User: The target is a nuclear transport factor 2 family protein.

Target sequence: MSESTTHELAARYIAVWGEADAEQRRAMIQGLWADNGTHVVHPPQELRDAAEALGFPSTTLVAVGYDELETRVARSYDEFVAEGKYIFRSRDNAVRLNDLVKFNWEMVSTADGEVVGGGLEILMLTPDDQIRTDYQFPGL

Starting nanobody: QLQLVESGGGLVQAGGSMRLSCAASGSSAARIDGWHRQAPGKQRELVAAIGDKQFRYDDSVKGRFTISRDNTKNTVYLQMNSLKVEDTAVYYCARIQYSSELHRYWGQGTQVTVSS

Predicted complex (target, then binder):
């Protein structure tokens, strides 16, 4: 995958999280993730602490397959994007090593243009350059 | 302001079943939902909790109670089977929600009374 193609993958990935139309979002997800692809989130420390206090055996957040991926993206859209308060964007720093692509993303307030959140995304790809496993690290 | 509203409580005979519902006014990608109960003169205690793919049950209700979620209705359920007199309490739904910071929400409670 060329450097240009690697940056395009990150841009296509980020576009999913900002897509308002459910049918288009579904098509974008199925174009990006492999069948049975996953999205795994390292949750913030405060949520991990709250989960441990309740005795949960695991603190990671995992979506498996298109239905769960679509549900997770829809919920993130509804919470952060739908009312026009925030947008997500790539930090334009995607790099590829073998079957792995990593990049940073930002959540930006539309009111003042300030970056109010972000994270590191690590995409592990199939031989056909579809996402097998997506690891998300908010705050990195 | 997120609000949690419980329903489904009431009087039930021991050995019976009842389902509680908790409707939420908001939604979040990162949350833990749960049910707590408080018997007269006792402290509020966790009954069941549901995270992303994780479940937690108090030992006293394991095998009898089931927590579940319908994300399309933003509703959390507690199915209570094989009810016992000691299950009598006010049941509260609760949500731990994270967006930019962690928030904890409680419902107003619904009375469950199990008669012998």
């Amino acid at each position: 995958m060329s450097e240009s193609t690697t940056h395009e993958l990150a841009a296509r990935y980020i576009a999913v999280w900002g897509e308002a139309d459910a049918e288009q979002r579904r098509a974008m997800i199925q174009g990006l993730w492999a069948d049975n692809g996953t999205h795994v989130v390292h949750p913030p420390q405060e949520l991990r602490d709250a989960a441990e206090a309740l005795g949960f055996p695991s603190t990671t957040l995992v979506a498996v397959g298109y239905d769960e991926l679509e549900t997770r993206v829809a919920r993130s859209y509804d919470e952060f994007v739908a009312e026009g308060k925030y947008i997500f964007r790539s930090r334009d720093n995607a790099v590829r090593l073998n079957d792995l692509v990593k990049f940073n993303w930002e959540m930006v307030s539309t009111a003042d243009g300030e970056v109010v959140g972000g994270g590191l995304e690590i995409l592990m790809l199939t031989p056909d350059d579809q996402i097998r496993t997506d690891y998300q690290f908010p705050g990195l | 302001q997120l609000q949690l509203v419980e329903s489904g409580g009431g009087l039930v005979q021991a050995g019976g079943s009842m389902r509680l519902s908790c409707a939420a006014s908001g939604s979040s990608a990162a949350r833990i939902d749960g049910w707590h109960r408080q018997a007269p003169g006792k402290q509020r205690e966790l009954v069941a909790a549901i995270g992303d793919k994780q479940f937690r049950y108090d030992d006293s209700v394991k095998g009898r109670f089931t927590i579940s979620r319908d994300n399309t209705k933003n509703t959390v359920y507690l199915q209570m089977n094989s009810l016992k007199v000691e299950d009598t309490a006010v049941y509260y739904c609760a949500r731990i929600q994270y967006s930019s910071e962690l928030h904890r929400y409680w419902g107003q409670g619904t009375q469950v009374t199990v008669s012998s």

Model: The structures and binding outcomes here are all predictions, with no measurements behind them.

User: If I introduce D52→E/R104→Y into the nanobody, does binding go down?

Model: Yes, predicted binding drops, so the start remains our template, the best design so far. E52 keeps aspartate's contacts, including the salt bridge to target R72, and position 104 still only grazes target A50. Binder I32 loses target L47, but neither substitution is clearly responsible.

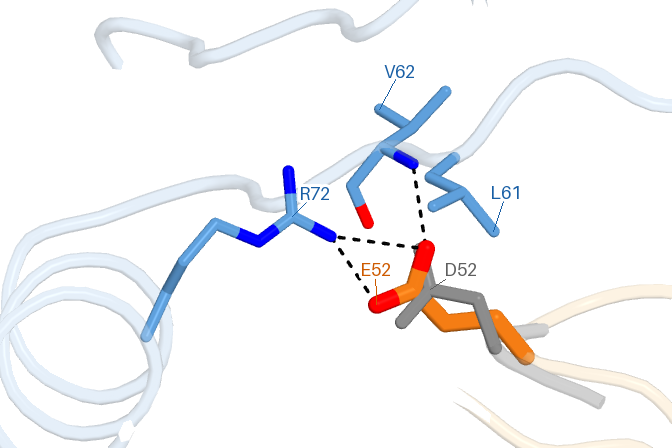
D52→E beside target L61, V62 and R72, with the old side chain gray, the new orange and target residues blue. Dashes in these pictures mark polar contacts in a single prediction; a bond that most other predictions lack is treated as absent in the text.

User: Categorise K53→T/F55→D: affinity-enhancing, reducing or neutral.

Model: Strongly affinity-reducing, as predicted. In the template, K53 lies against target V62 and pairs with E68, while binder F55 hardly reaches the target. The mutant cannot be placed reliably; losing that charge pair may contribute.

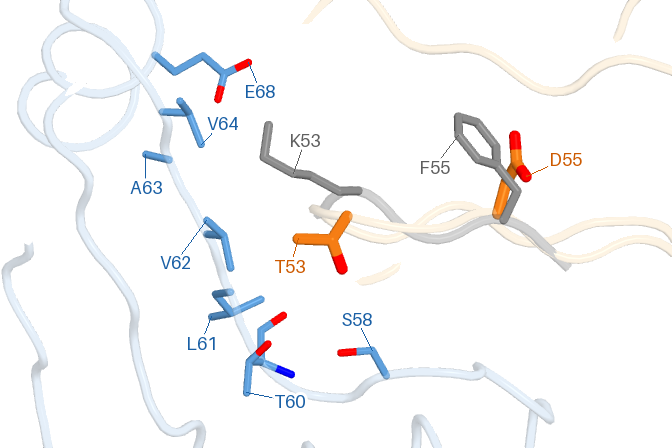
K53→T/F55→D laid onto the template's pose, near target V62 and E68.

User: Does A29→I/Q54→D outperform the template?

Model: No, it is predicted to underperform badly. Binder A29 bonds to target E79 through its backbone, while binder Q54 rests on target F56 and S58, hydrogen-bonding to the latter's backbone. The mutant's pose is uncertain, leaving the two effects unresolved.

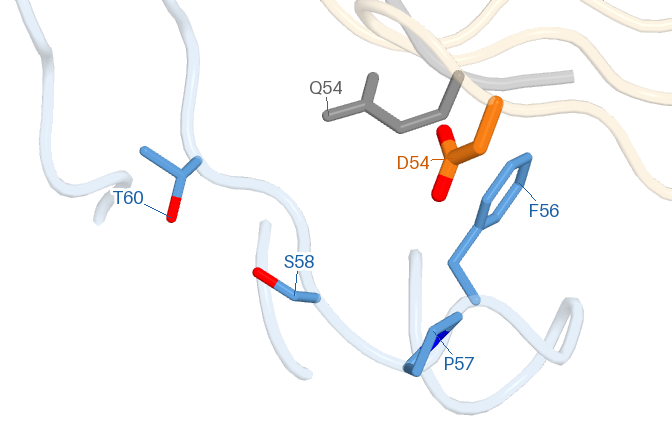
Q54→D beside target F56, P57, S58 and T60.

User: Is Q54→N/S99→Y favourable for binding?

Model: No, it is computed to be very unfavourable, with no dependable pose. Asparagine keeps glutamine's amide but may be too short to reach the target's S58 backbone. Binder S99 only skims target E79 and F80, and a bulky tyrosine could also interfere.

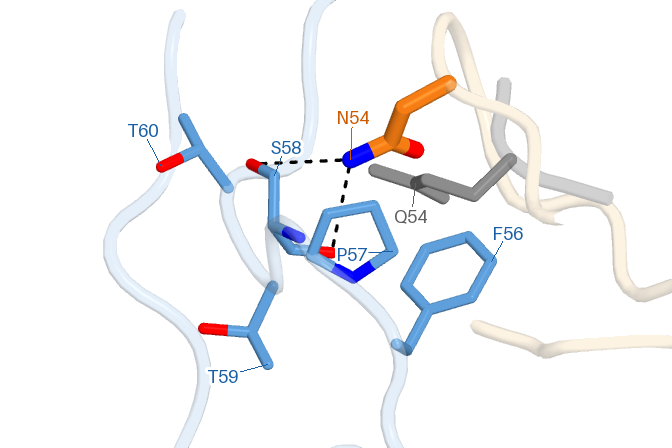
Q54→N beside the target loop from F56 to T60.

User: If I introduce I32→V/R56→Q, does binding fall?

Model: Yes, predicted binding falls sharply. Binder I32 sits against target L47, A51, L54 and F56; binder R56 touches that phenylalanine and bonds to the target's L54 backbone. Shorter side chains may cover this hydrophobic patch poorly, though no reliable pose confirms it.

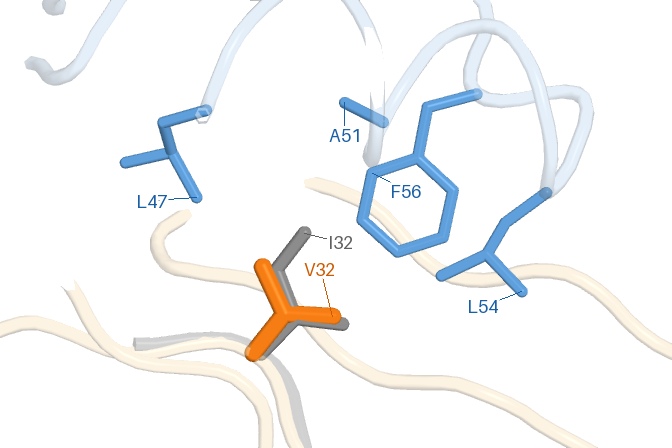
I32→V laid onto the template's pose, among target L47, A51, L54 and F56.

User: How would you categorise A49→M/L102→F?

Model: Affinity-reducing, by prediction. Binder A49 meets target F56, and binder L102 meets target E46. Both replacements are larger, so crowding is plausible, but the mutant's placement is uncertain.

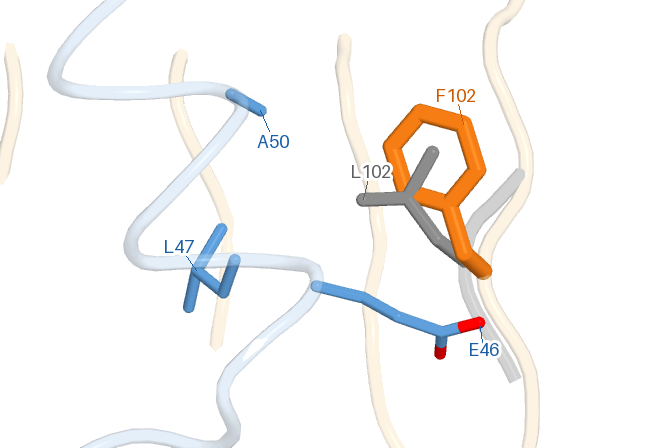
L102→F laid onto the template's pose, near target E46, L47 and A50.

User: Does L102→R alone beat the template?

Model: No, it underperforms in the prediction. Leucine's contact with target E46 disappears, and arginine finds no steady partner despite that nearby acid. The pose shifts: binder A49 trades target F56 for L54, and binder Q54 loses its bond to target S58.

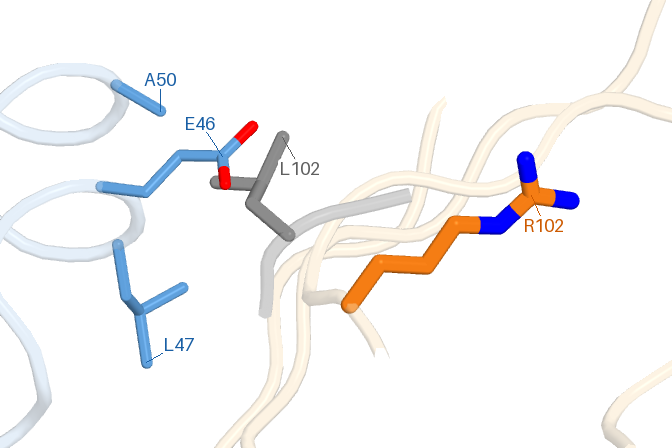
L102→R beside target E46, L47 and A50.

User: Could you say whether E101→S/R104→E is favourable?

Model: It is predicted to be unfavourable. Neither residue at 101 holds a target contact, and position 104 merely loses a glancing touch on target A50. These CDR3 contacts do not explain the decline.

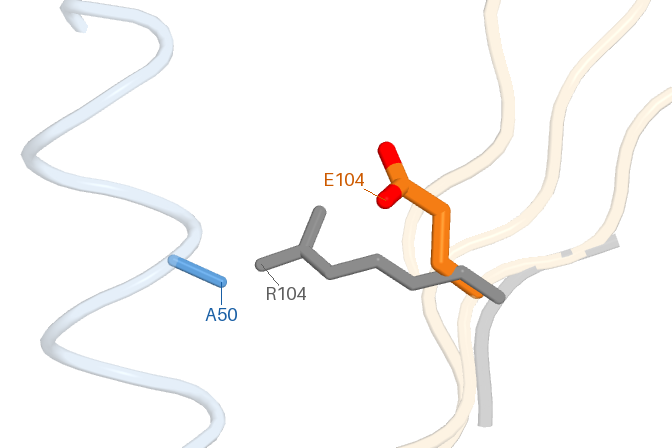
R104→E near target A50.

User: With A29→I/E101→K, does binding go down?

Model: No, predicted binding goes up, and this becomes the template. In CDR1, I29 keeps the backbone bond to target E79 and adds packing against R72, R75 and S76 on the same helix. K101 only brushes target E46, although binder L102 gains a backbone bond there. Either substitution could help. Since I29 is tolerated here, Q54→D probably drove the earlier paired loss.

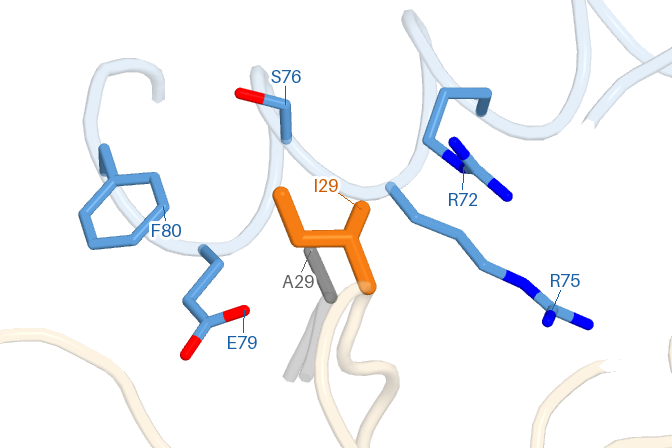
A29→I beside target R72, R75, S76 and E79.

User: Categorise Q54→Y.

Model: Strongly affinity-reducing, as modelled. In this template, Q54 lies against target F56 and S58 and bonds to the T60 backbone. Tyrosine yields no trustworthy pose, suggesting that this target loop suits a slim, flexible amide better than a rigid ring.

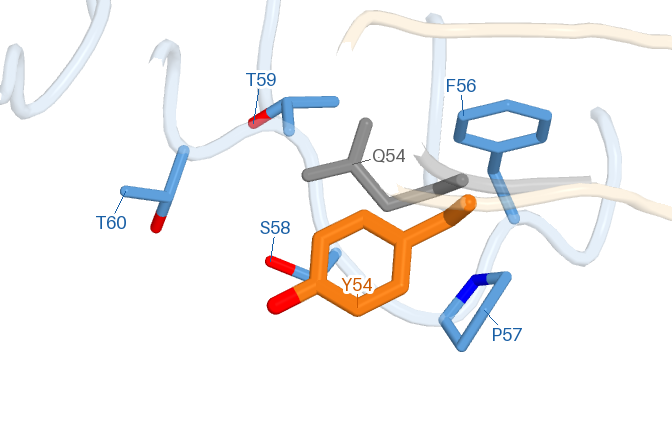
Q54→Y laid onto the template's pose, beside target F56, S58 and T60.

User: Is it fair to say A30→F outperforms the template?

Model: Yes, it is predicted to, and it is carried forward. Alanine scarcely reaches target L47 and L61, whereas phenylalanine packs against both, plus V41, P43 and P44. The ring appears to fill a hydrophobic hollow that a methyl group leaves mostly empty.

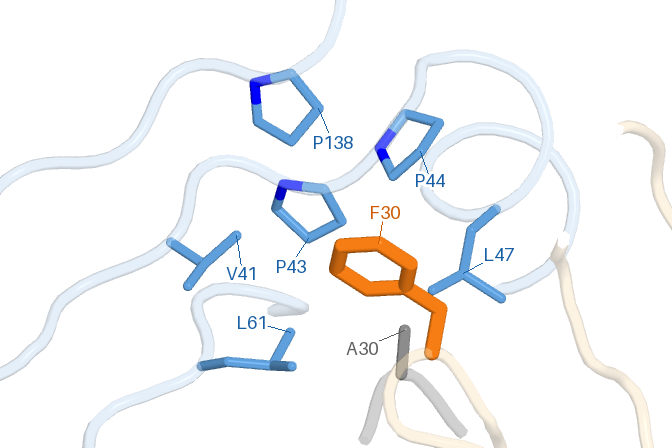
A30→F among target V41, P43, P44, L47 and L61.

User: Is D52→M/Q54→R a favourable change?

Model: No, highly unfavourable in the prediction. M52 touches target P43 and L61 but gives up the R72 salt bridge and V62 backbone bond. R54 retains target F56 but loses S58 and T60, and binder K53 separates from target E68. Added nonpolar contact apparently cannot replace this polar network.

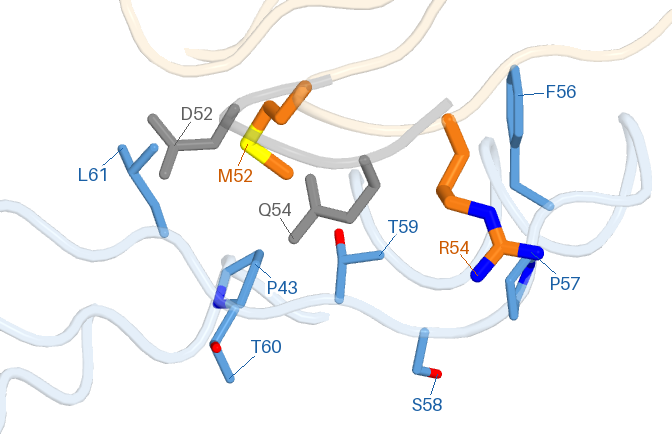
D52→M/Q54→R beside target P43, F56, S58, T60 and L61.

User: If I introduce R31→E/G51→F, does binding drop?

Model: No, computed binding rises, and both substitutions join the template. Position 31 turns a like-charge encounter with target R75 into a salt bridge. Where glycine hardly met target F56, F51 packs against target L47, A51, F56, T59 and L61. Both look useful, but this mutant cannot apportion the credit.

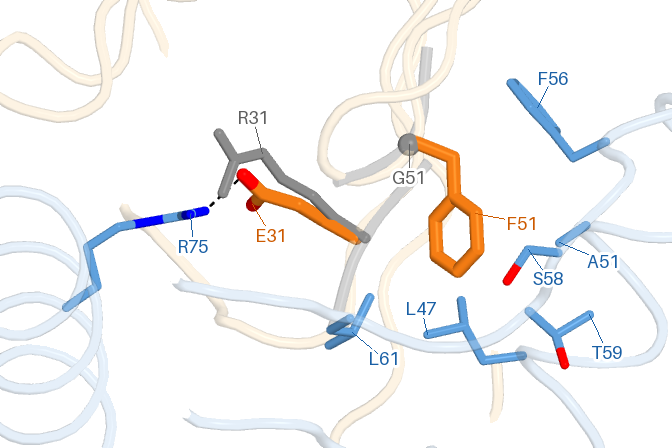
R31→E/G51→F with target L47, A51, F56, T59, L61 and R75.

User: Which category fits D52→L/F55→Y?

Model: Affinity-reducing, by prediction. L52 touches target L61 and V62, but cannot reproduce aspartate's bonds to R72 and the V62 backbone. Binder K53 also loses target V62. Position 55 remains marginal, so losing aspartate is the likelier cause.

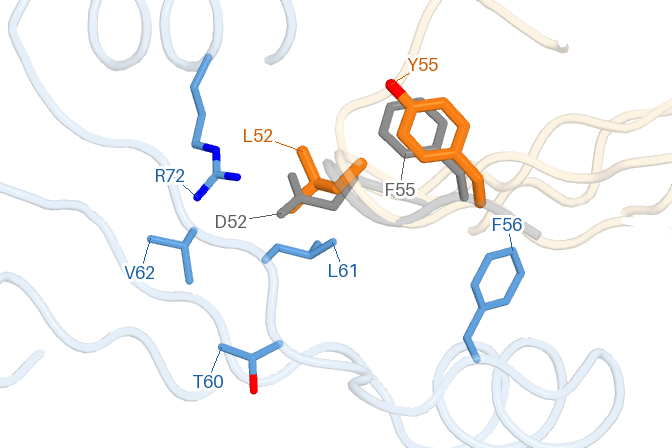
D52→L/F55→Y beside target F56, L61, V62 and R72.

User: Does E31→K outperform the template?

Model: No, predicted performance is on par, and E31 stays. Lysine replaces the salt bridge to target R75 with a like charge, and binder S28 loses its backbone bond to that arginine. The bridge thus seems dispensable, pointing to G51→F as the main source of the earlier gain.

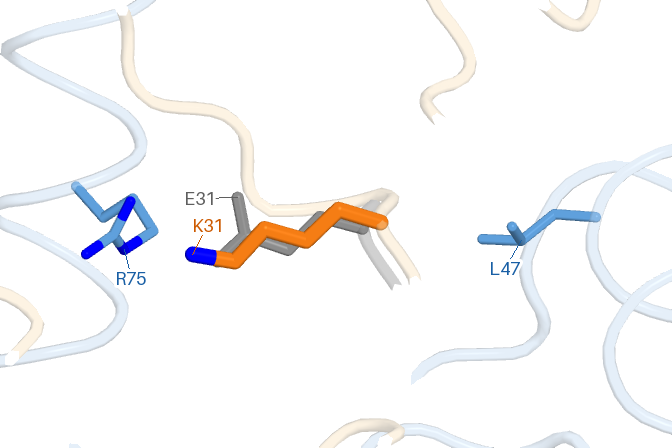
E31→K near target L47 and R75.

User: Would F55→W/Y98→L favour binding?

Model: No, it is modelled as unfavourable. W55 still only grazes target F56, while L98 keeps target P44 but exchanges E46 for L47. Binder S28 loses its bonds to target R75 and E79, and binder F30 loses target V41, so the cost may be indirect.

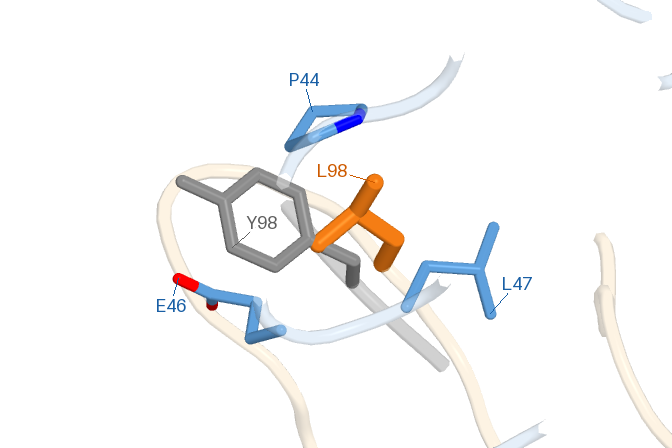
Y98→L beside target P44, E46 and L47.

User: Does binding go down with E31→W/I32→M?

Model: Yes, predicted binding drops steeply. W31 abandons target R75 for L47 and L61, while M32 loses target L47. Binder S28 and F30 also shed contacts. Since losing the salt bridge was tolerated before, tryptophan's bulk or methionine's different shape more likely disturbs an already filled patch.

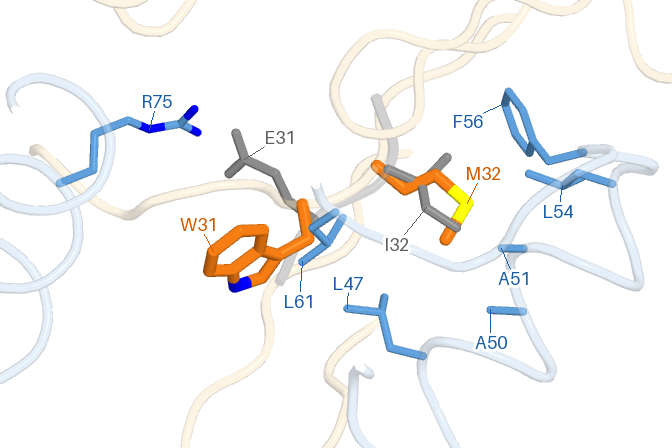
E31→W/I32→M among target L47, L54, F56, L61 and R75.

User: Categorise F30→A/L102→K.

Model: Affinity-reducing, as computed. Alanine vacates the hollow around target V41, P43 and P44, and lysine loses leucine's hold on target E46 and L47. Both probably cost something, given the earlier single substitutions at these positions.

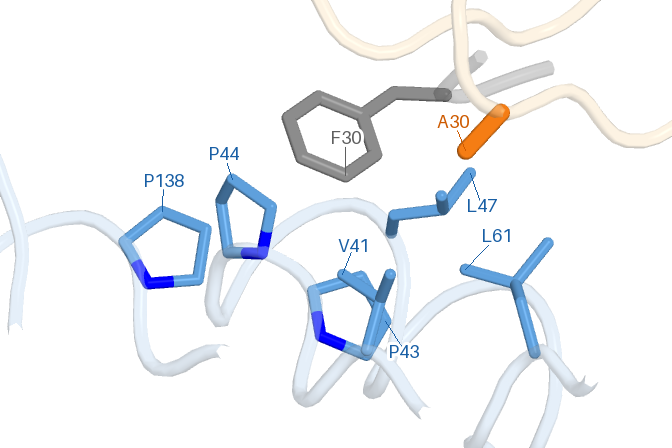
F30→A among target V41, P43, P44, L47, L61 and P138.

User: Which design comes out best overall?

Model: The one carrying A29→I/A30→F/R31→E/G51→F/E101→K. It is predicted to bind far better than the start, with a confidently modelled interface.

Its sequence: QLQLVESGGGLVQAGGSMRLSCAASGSSIFEIDGWHRQAPGKQRELVAAIFDKQFRYDDSVKGRFTISRDNTKNTVYLQMNSLKVEDTAVYYCARIQYSSKLHRYWGQGTQVTVSS

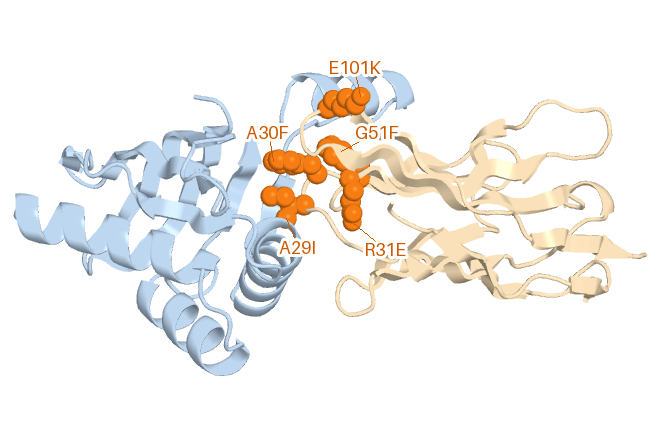
The whole complex, with the target pale blue, the binder pale orange and side chains differing from the start as orange spheres.

User: What does this target want from a binder?

Model: The predictions favour hydrophobic filling around target L47, F56 and L61, using aromatic rings at binder positions 30 and 51 alongside I32. Binder I29 appears to suit the helix bearing target R72, and leucine at binder 102 suits target E46 and L47.

They also favour keeping CDR2's polar contacts: D52 with target R72 and the V62 backbone, K53 with target E68, and Q54 with the target loop around S58. Charge at binder 31 seems to matter little.

They argue against replacing binder Q54 or placing a positive charge at 102. Less certainly, because the substitutions came in pairs, they disfavour making position 52 hydrophobic, reshaping I32 or putting a bulky ring at 31.